Designing a minibinder against a staphylococcal metallo-beta-lactamase domain protein

The target is a metallo-beta-lactamase domain-containing protein from Staphylococcus, possibly represented here by a single domain.

Target sequence: MTNQFKNKQSKLHDSLESITKNLYATPTSELPFDNRFLFKSFILKRETGNIVIYHSGHLGDSQQDIASLGGVSKVLMNHDHESIGGSNQVEAPYFIHENDVAALKHKISVQKQFSNRVMLDKDLEVIPAPGHTPGTTLFLWDDGHHRYLFTGDFICFEGKRWRTVILGSSDREKSIQSLEMVKELDFDVLVPWVTIKDEPLVYFVENEYEKREQIQNIIDRVREGENS

The site consists mostly of loops and mixes hydrophobic side chains with charged ones. An 89-residue helical minibinder meets it mainly through its second helix, where all changes lie unless stated otherwise.

Starting binder: MRALRRKYEAFIERADELNAMAARYPTEASRRLQTRIANSLYEIYLSYLDVMGSDAPDVDEQAAALMREIDRVLAGLERAVRRFLRESG

Here is the predicted structure of the unmutated complex.
């Protein structure tokens, strides 16, 4: 209520934050159960048609600003917990992995499903990475300047430290297998769904050694029984 | 349902306090404890949403079960933080 009242004063088509030349973020929302963390959606500005990745609390409210960028043709969800953002959806087809559809239960209207690893377009790869949820799916996007990995809740960062999220419902062994696969992906920007308040929304990877070490450290911690 | 909402709100508030207490001593043990608290908040919230949105005829039993789970989880977190503070102070 209060946040929407204040947001009514902002510019309709410029409320989106420019992250890079081709990547924009919606306004952030606090997680309803933990106000230290913010979640948001990203808009990928592309010659072949703009896409949203992640559902979040202000996505539907951003409809006008998204139209100003040229609209979007799809919303790609990483996993079913994004329903935390509520039913305020942007007007476009939503996609989720088939293994997370049942958990949505009608909280989010979804029109399409992923199943296998596939190139959606020449620039965008859809990569199943089960563990956090059965249908957790990563997106690898190459805009000609950066290679972005959208990791949802599968990999997050807190300061310089990368971590995973393993809940009681998560599959620890599949998370490890998926992390081993991600270690071999070529990306230079990490883009999680959730970030710490007052920290950057994305993490620019310093080099290949950092990427591999951060992911290996998660694997080692998880093998030893940790959940991050 | 009113009782569940009240217990849930108290849980969030107390979990936030426990996290702040753990964060006072920024060690690896504190980080692991903070992760446990964060994951508990996340999992309880998902269960809370399921019960609050349920049309099932046994929703009152589901609510009572979740309230007992919240009590168990919070008691465990209280003990873990108390132990951590003793060992850190």

All structures and binding effects here are inferred by computation, not observed. Each mutant is built on and compared with the baseline, the best design so far. Changes are always in the binder, and the residues they contact belong to the target.

Mutant 1. The changes are p.Arg31Tyr and p.Leu46Glu. Arg31 sits near the target's like-charged Arg161, while Leu46 rests against His81 and Ile84. The pair is a large predicted loss for binding. Tyr31 finds no stable partner, Glu46 only grazes His81, and binder Tyr42 loses contact with Val165. A carboxylate probably suits the surface that leucine covered poorly.

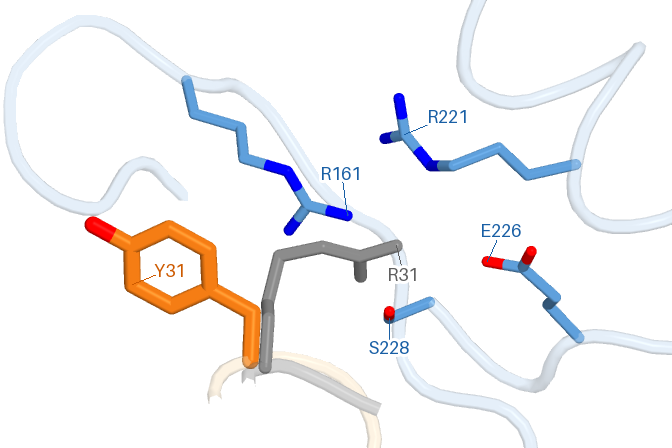
The p.Arg31Tyr change, with the old side chain gray, the new one orange, and target residues including Arg161 and Glu226 blue. These views use one predicted model apiece and draw its polar contacts as dashes; the discussion ignores those that don't recur across predictions.

Mutant 2. Here p.Arg31Lys alters the neighbor of Arg161, and p.Leu41Lys replaces a leucine lying against Asp34. This variant's predicted binding outperforms the baseline, and both changes are kept. Lys31 has no lasting contact, whereas Lys41 touches Phe33 and forms a salt bridge with Asp34, despite the target's nearby Arg36. The new charge pair is a likely contributor, though reduced repulsion from Arg161 may also help.

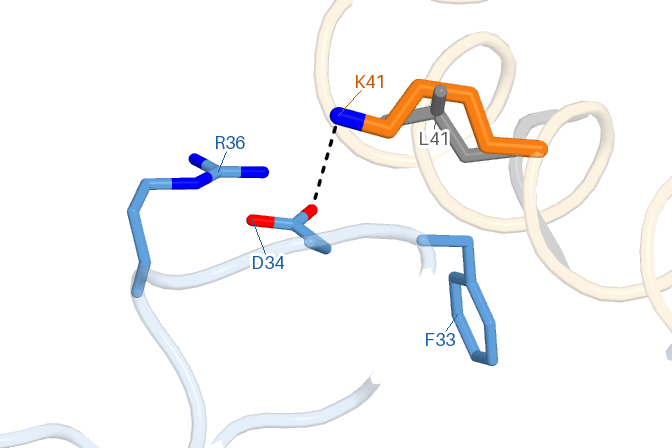
The p.Leu41Lys change beside target Phe33, Asp34 and Arg36.

Mutant 3. With p.Leu46Gln and p.Asp50Gln, amides replace the leucine covering His81 and Ile84 and the aspartate bridging Lys105 and Lys107. Computationally, this mutant binds much less favorably than the baseline. Gln46 retains only His81, and Gln50 merely brushes Lys105. Lost salt bridges and reduced hydrophobic contact plausibly share the cost.

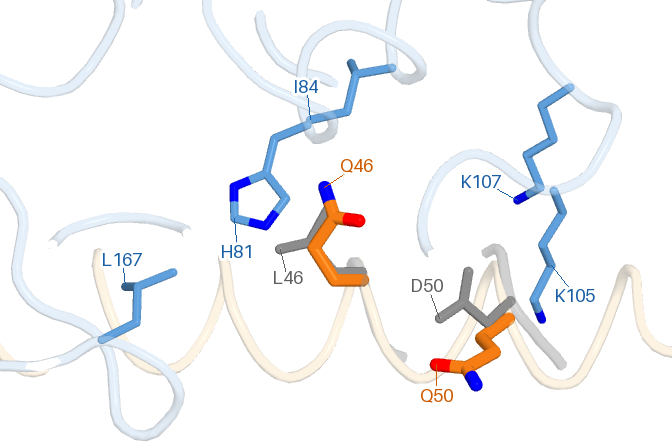
The p.Leu46Gln and p.Asp50Gln changes with target His81, Ile84, Lys105 and Lys107.

Mutant 4. This combines p.Asn39Gly, p.Glu43Asp and p.Leu49Pro. Asn39 and Glu43 both touch Leu167 and hydrogen-bond to the target backbone, the former at Ile166, the latter at Gly168 and Ser169. Leu49 grazes Lys107. The predicted effect on binding is about neutral, and the baseline stays. Asp43 keeps Leu167 and Gly168, Gly39 hardly reaches Leu167, Pro49 has no steady partner, and binder Leu46 loses Ile84. The forfeited contacts appear dispensable in this combination.

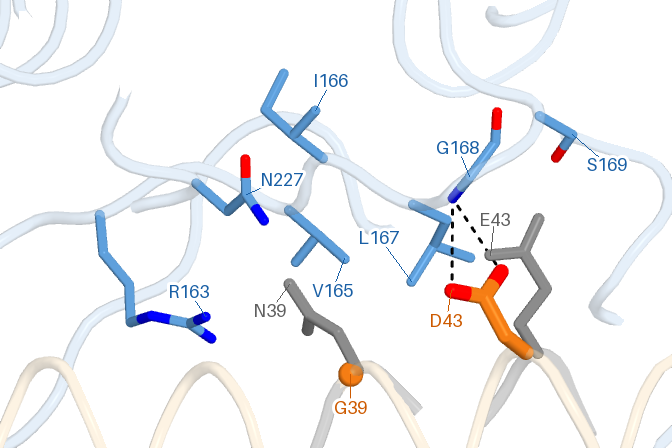
The p.Glu43Asp and p.Asn39Gly changes along target Ile166, Leu167, Gly168 and Ser169.

Mutant 5. In helix 1, p.Ile12Leu alters a slight contact with Phe33, while p.Leu46Phe enlarges the residue on His81 and Ile84. The binder's modelled hold on the target loosens. Both positions keep their partners, and binder Tyr42 even adds a hydrogen bond to His132, so the contacts do not explain the decline.

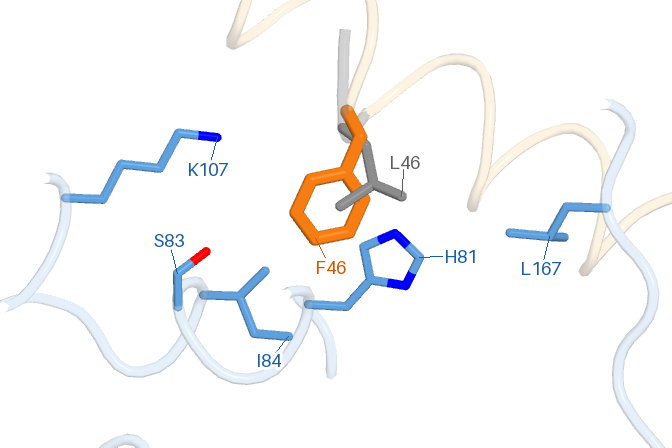
The p.Leu46Phe change near target His81 and Ile84.

Mutant 6. Now p.Leu46Phe, at His81 and Ile84, accompanies p.Tyr8Phe and p.Asn39Ser. Tyr8, in helix 1, skims Phe33, and Asn39 bonds to the Ile166 backbone. The combination is a large computed loss for binding. The binder shifts: Phe8 disengages, Ser39 bonds to Glu158, and Phe46 additionally reaches Leu31, Leu167 and Trp193. Binder Tyr45 loses Ile84 and Asp50 its bridge to Lys107, suggesting that the new packing displaces more useful interactions.

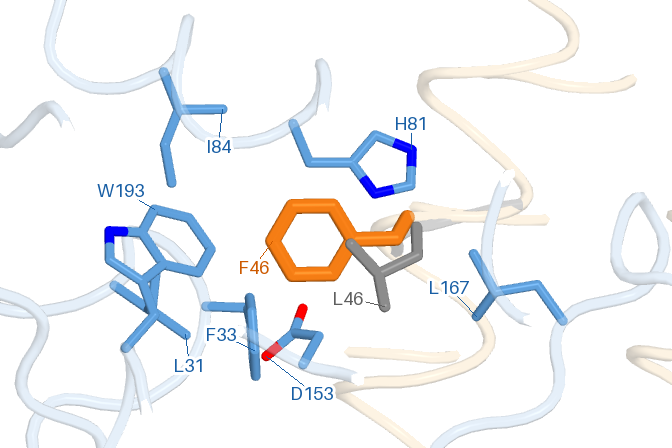
The p.Leu46Phe change among target Leu31, His81, Ile84 and Trp193, with the old binder overlaid on the new pose.

Mutant 7. Of p.Ser40Ala, p.Lys41Met and, in helix 3, p.Val73Thr, only the second alters a steady contact, the lysine paired with Asp34. This variant is predicted to underperform the baseline in binding. Met41 still lies against Phe33 and Asp34 but cannot form a salt bridge, and the other two remain unengaged. The missing charge is the simplest explanation, although indirect effects are possible.

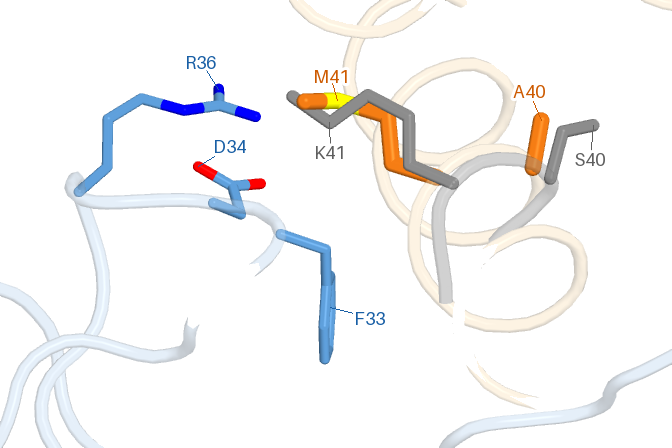
The p.Lys41Met and p.Ser40Ala changes with target Phe33, Asp34 and Arg36.

Mutant 8. Two rings are replaced in p.Tyr42Val and p.Tyr45Lys. Tyr42 nestles among Phe33, His81, Val165 and Leu167, hydrogen-bonding to His81 and Asp153, while Tyr45 covers Pro32, Phe33 and Ile84. Computed binding compares very unfavorably with the baseline. No reliable bound arrangement emerges, so new contacts cannot be described. Presumably one or both tyrosines anchor the helix.

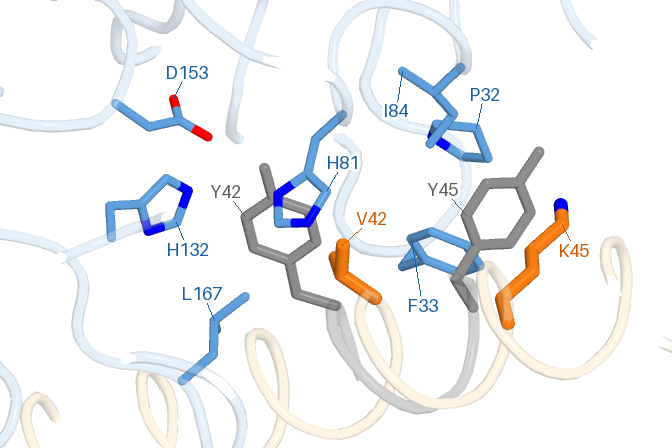
The p.Tyr42Val and p.Tyr45Lys changes with target Phe33, His81, Ile84 and Asp153.

Mutant 9. The changes p.Arg32Asn and p.Asp50Tyr replace an arginine touching Glu226 and the aspartate paired with Lys105 and Lys107. The computed verdict on binding is unfavorable. Asn32 makes only glancing contacts, and Tyr50 leans on Lys105 without pairing charges. A new salt bridge from binder Glu28 to Arg161 apparently fails to compensate.

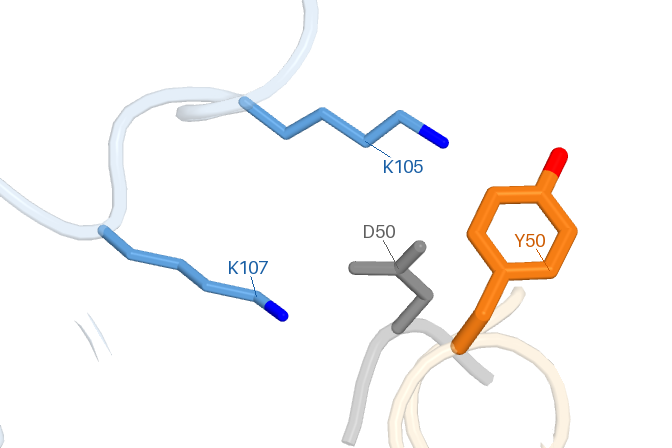
The p.Asp50Tyr change beside target Lys105 and Lys107.

Mutant 10. This joins p.Glu43Asp, p.Tyr45Glu and p.Leu49Lys. The old residues respectively meet the Leu167 loop, cover Pro32, Phe33 and Ile84, and graze Lys107. The predicted hold loosens greatly, and the binder cannot be placed with confidence. Since Asp43 is tolerated in mutant 4, suspicion falls on a charge facing hydrophobic residues at position 45 and possible repulsion between Lys49 and target Lys107.

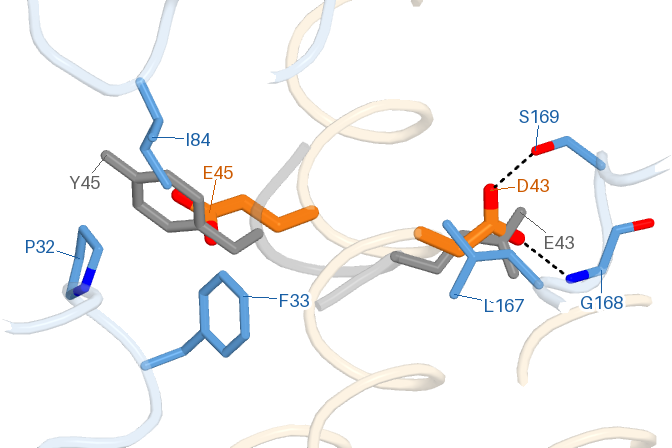
The p.Glu43Asp and p.Tyr45Glu changes with target Pro32, Phe33, Ile84 and Leu167.

Mutant 11. Through p.Asn39Trp, p.Glu43Met and p.Asp50Trp, hydrophobic groups replace two hydrogen-bond partners of the Leu167 loop and the acid facing Lys105 and Lys107. The set is a large predicted loss for binding. In a shifted complex, Trp39 lodges against Phe37, Arg163 and neighbors, Met43 meets Asn227, and Trp50 meets Ser169. Binder Lys41 no longer rests on Asp34, and Tyr42 loses its His81 hydrogen bond. Added bulk seems a poor substitute for matched polar interactions.

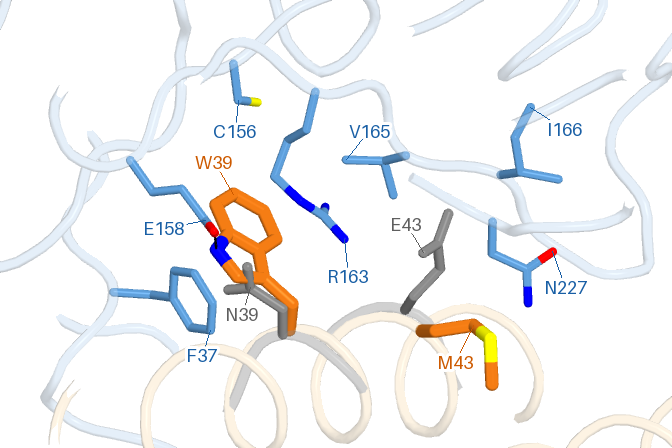
The p.Asn39Trp and p.Glu43Met changes near target Phe37, Arg163 and Asn227, with the old binder overlaid on the new pose.

Mutant 12. Here p.Glu43Asp shortens the acid at the Leu167 loop, and p.Leu49Gly removes the side chain brushing Lys107. Predicted binding roughly parallels the baseline, which is retained. Asp43 holds Leu167 and Gly168, while Gly49 has no stable contact. Elsewhere, hydrogen bonds to target Arg36 and Glu158 appear as contacts with Glu226, Ile166 and Ile84 lapse. Neither replaced side chain seems essential.

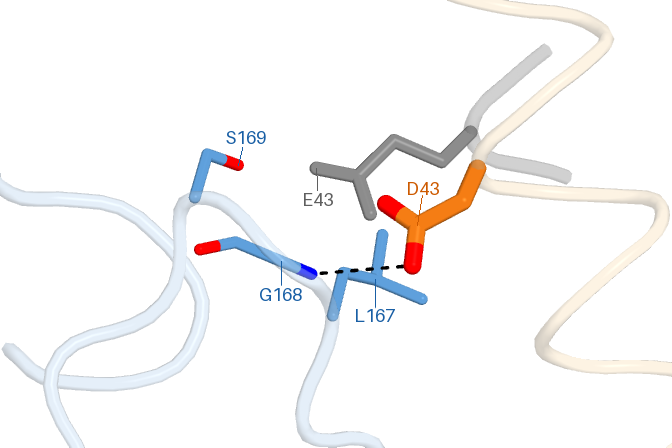
The p.Glu43Asp change beside target Leu167, Gly168 and Ser169.

Mutant 13. The pair p.Lys41Asn and p.Tyr45Ile replaces the partner of Asp34 and the ring over Pro32, Phe33 and Ile84. Computationally, this binder fares far worse than the baseline. Asn41 keeps only Phe33, and Ile45 misses Ile84, which binder Tyr42 now touches. The lost salt bridge and shorter reach probably both matter.

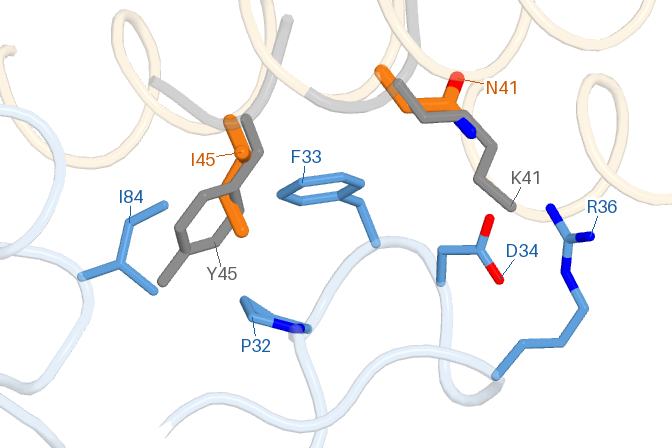
The p.Tyr45Ile and p.Lys41Asn changes with target Pro32, Phe33, Asp34 and Ile84.

Mutant 14. In helix 1, p.Asn19Asp alters a light contact with Arg36, while p.Val81Leu alters a helix 3 residue with no steady partner. The binding prediction comes out about neutral, and neither is kept. Leu81 stays unengaged, and Asp19 forms a salt bridge with Arg36, whose benefit may be offset by the cost of shedding water.

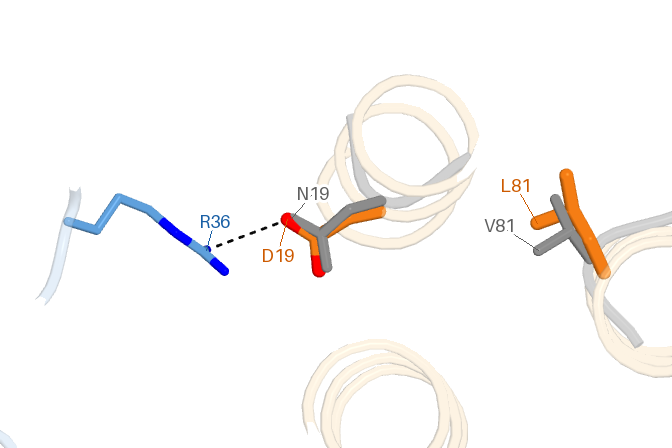
The p.Asn19Asp and p.Val81Leu changes, with target Arg36.

Mutant 15. The changes are p.Asn39Tyr, at the residue meeting Ile166 and Leu167, and p.Leu49Asp, at the one skimming Lys107. The modelled hold tightens, making this the baseline. Tyr39 bonds to the Thr164 backbone and touches Val165, Leu167, Asn227 and Ser228. Asp49 forms a salt bridge with Lys107, as does binder Glu28 with Arg161. Broader packing, better charge matching or both could be responsible.

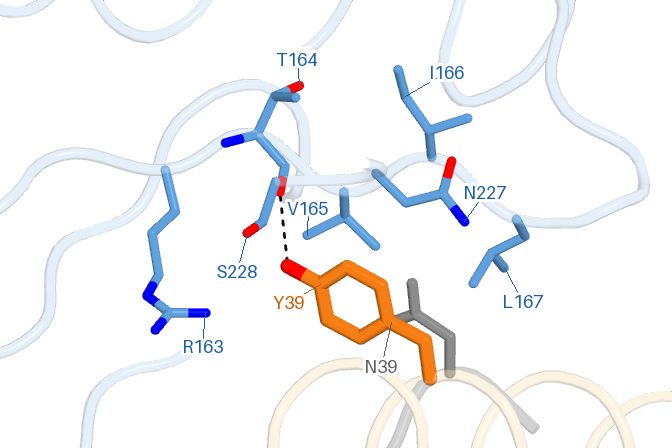
The p.Asn39Tyr change among target Thr164, Val165, Leu167, Asn227 and Ser228.

Mutant 16. With p.Ala38Trp and p.Asp49Trp, indole rings replace an alanine scarcely reaching Phe33 and Arg36 and the acid paired with Lys107. Together they are a predicted loss for binding. Trp38 contacts Leu31, Phe33, Asp34 and Phe37, and Trp49 contacts Ser83, Ile84, Gly86 and Lys107, both adding hydrogen bonds. Losing the Asp49 salt bridge and binder Glu43's bonds to Ser169 may outweigh these additions, but the two changes cannot be judged separately.

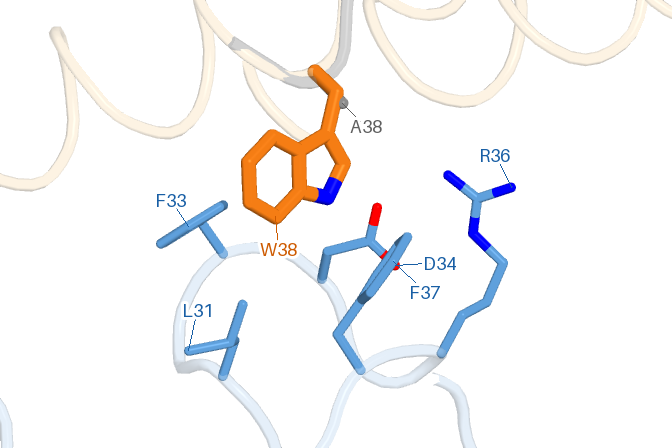
The p.Ala38Trp change beside target Leu31, Phe33, Asp34 and Phe37.

Mutant 17. This combines p.Lys31Arg, p.Ala38Phe and p.Tyr39Asn. Lys31 lacks a steady partner, Ala38 grazes Phe33 and Arg36, and Tyr39 bonds to Thr164 amid broad packing. The variant's expected binding surpasses the baseline, and all three are kept. Phe38 settles against Leu31, Phe33, Asp34 and Phe37, Asn39 regains Ile166, and Arg31 touches Arg161. Binder Glu43 again loses Ser169, so that loss alone is unlikely to explain mutant 16. Covering the hydrophobic patch with phenylalanine is a plausible reason for the gain, though it is not tested alone.

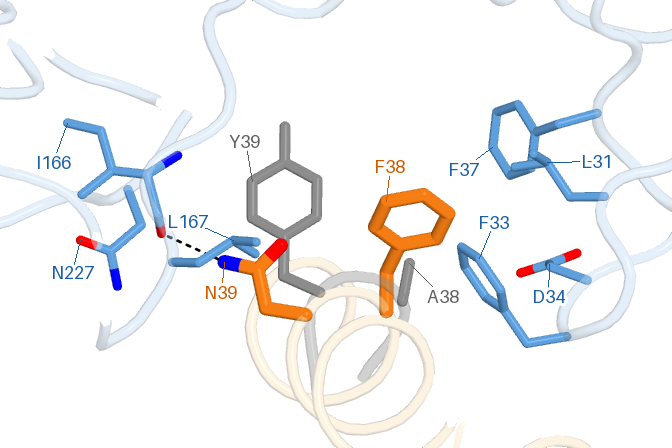
The p.Tyr39Asn and p.Ala38Phe changes with target Leu31, Phe33, Phe37, Ile166 and Leu167.

Mutant 17 is the best design overall, with a confidently modelled interface and far better predicted binding than the start. Positions 31 and 39 have reverted, leaving p.Ala38Phe, p.Leu41Lys and p.Leu49Asp as the net changes.

Final binder: MRALRRKYEAFIERADELNAMAARYPTEASRRLQTRIFNSKYEIYLSYDDVMGSDAPDVDEQAAALMREIDRVLAGLERAVRRFLRESG

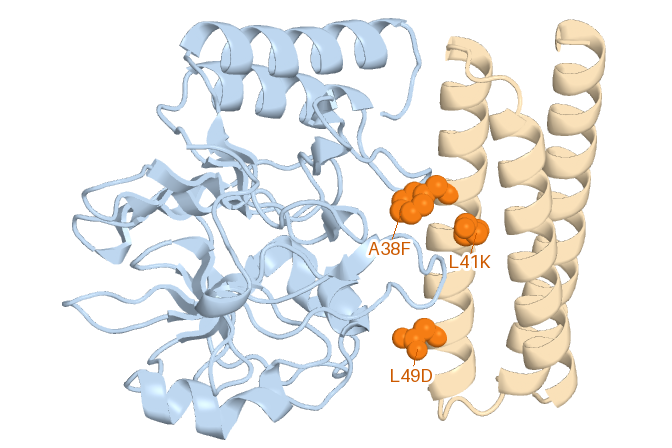
The final complex, with the target pale blue, the binder pale orange, and side chains differing from the start as orange spheres.

For this target, the predictions favor a helix with a hydrophobic center. Binder Phe38, Tyr42 and Tyr45 surround target Phe33, Tyr42 also hydrogen-bonds to His81 and Asp153, and Leu46 covers His81 and Ile84. Around that center they favor complementary charges: binder Lys41 against Asp34, and aspartates at 49 and 50 facing the target's Lys105 and Lys107. Binder position 43 accepts either acid, and position 39 appears permissive, although serine and tryptophan there accompany shifted, poorer complexes.

Because every mutant carries several changes, single-residue lessons remain inferences. The predictions argue against replacing the central tyrosines, making position 46 polar or aromatic, and neutralizing positions 41 and 50. They also discourage bulky residues that add contacts at the expense of existing salt bridges.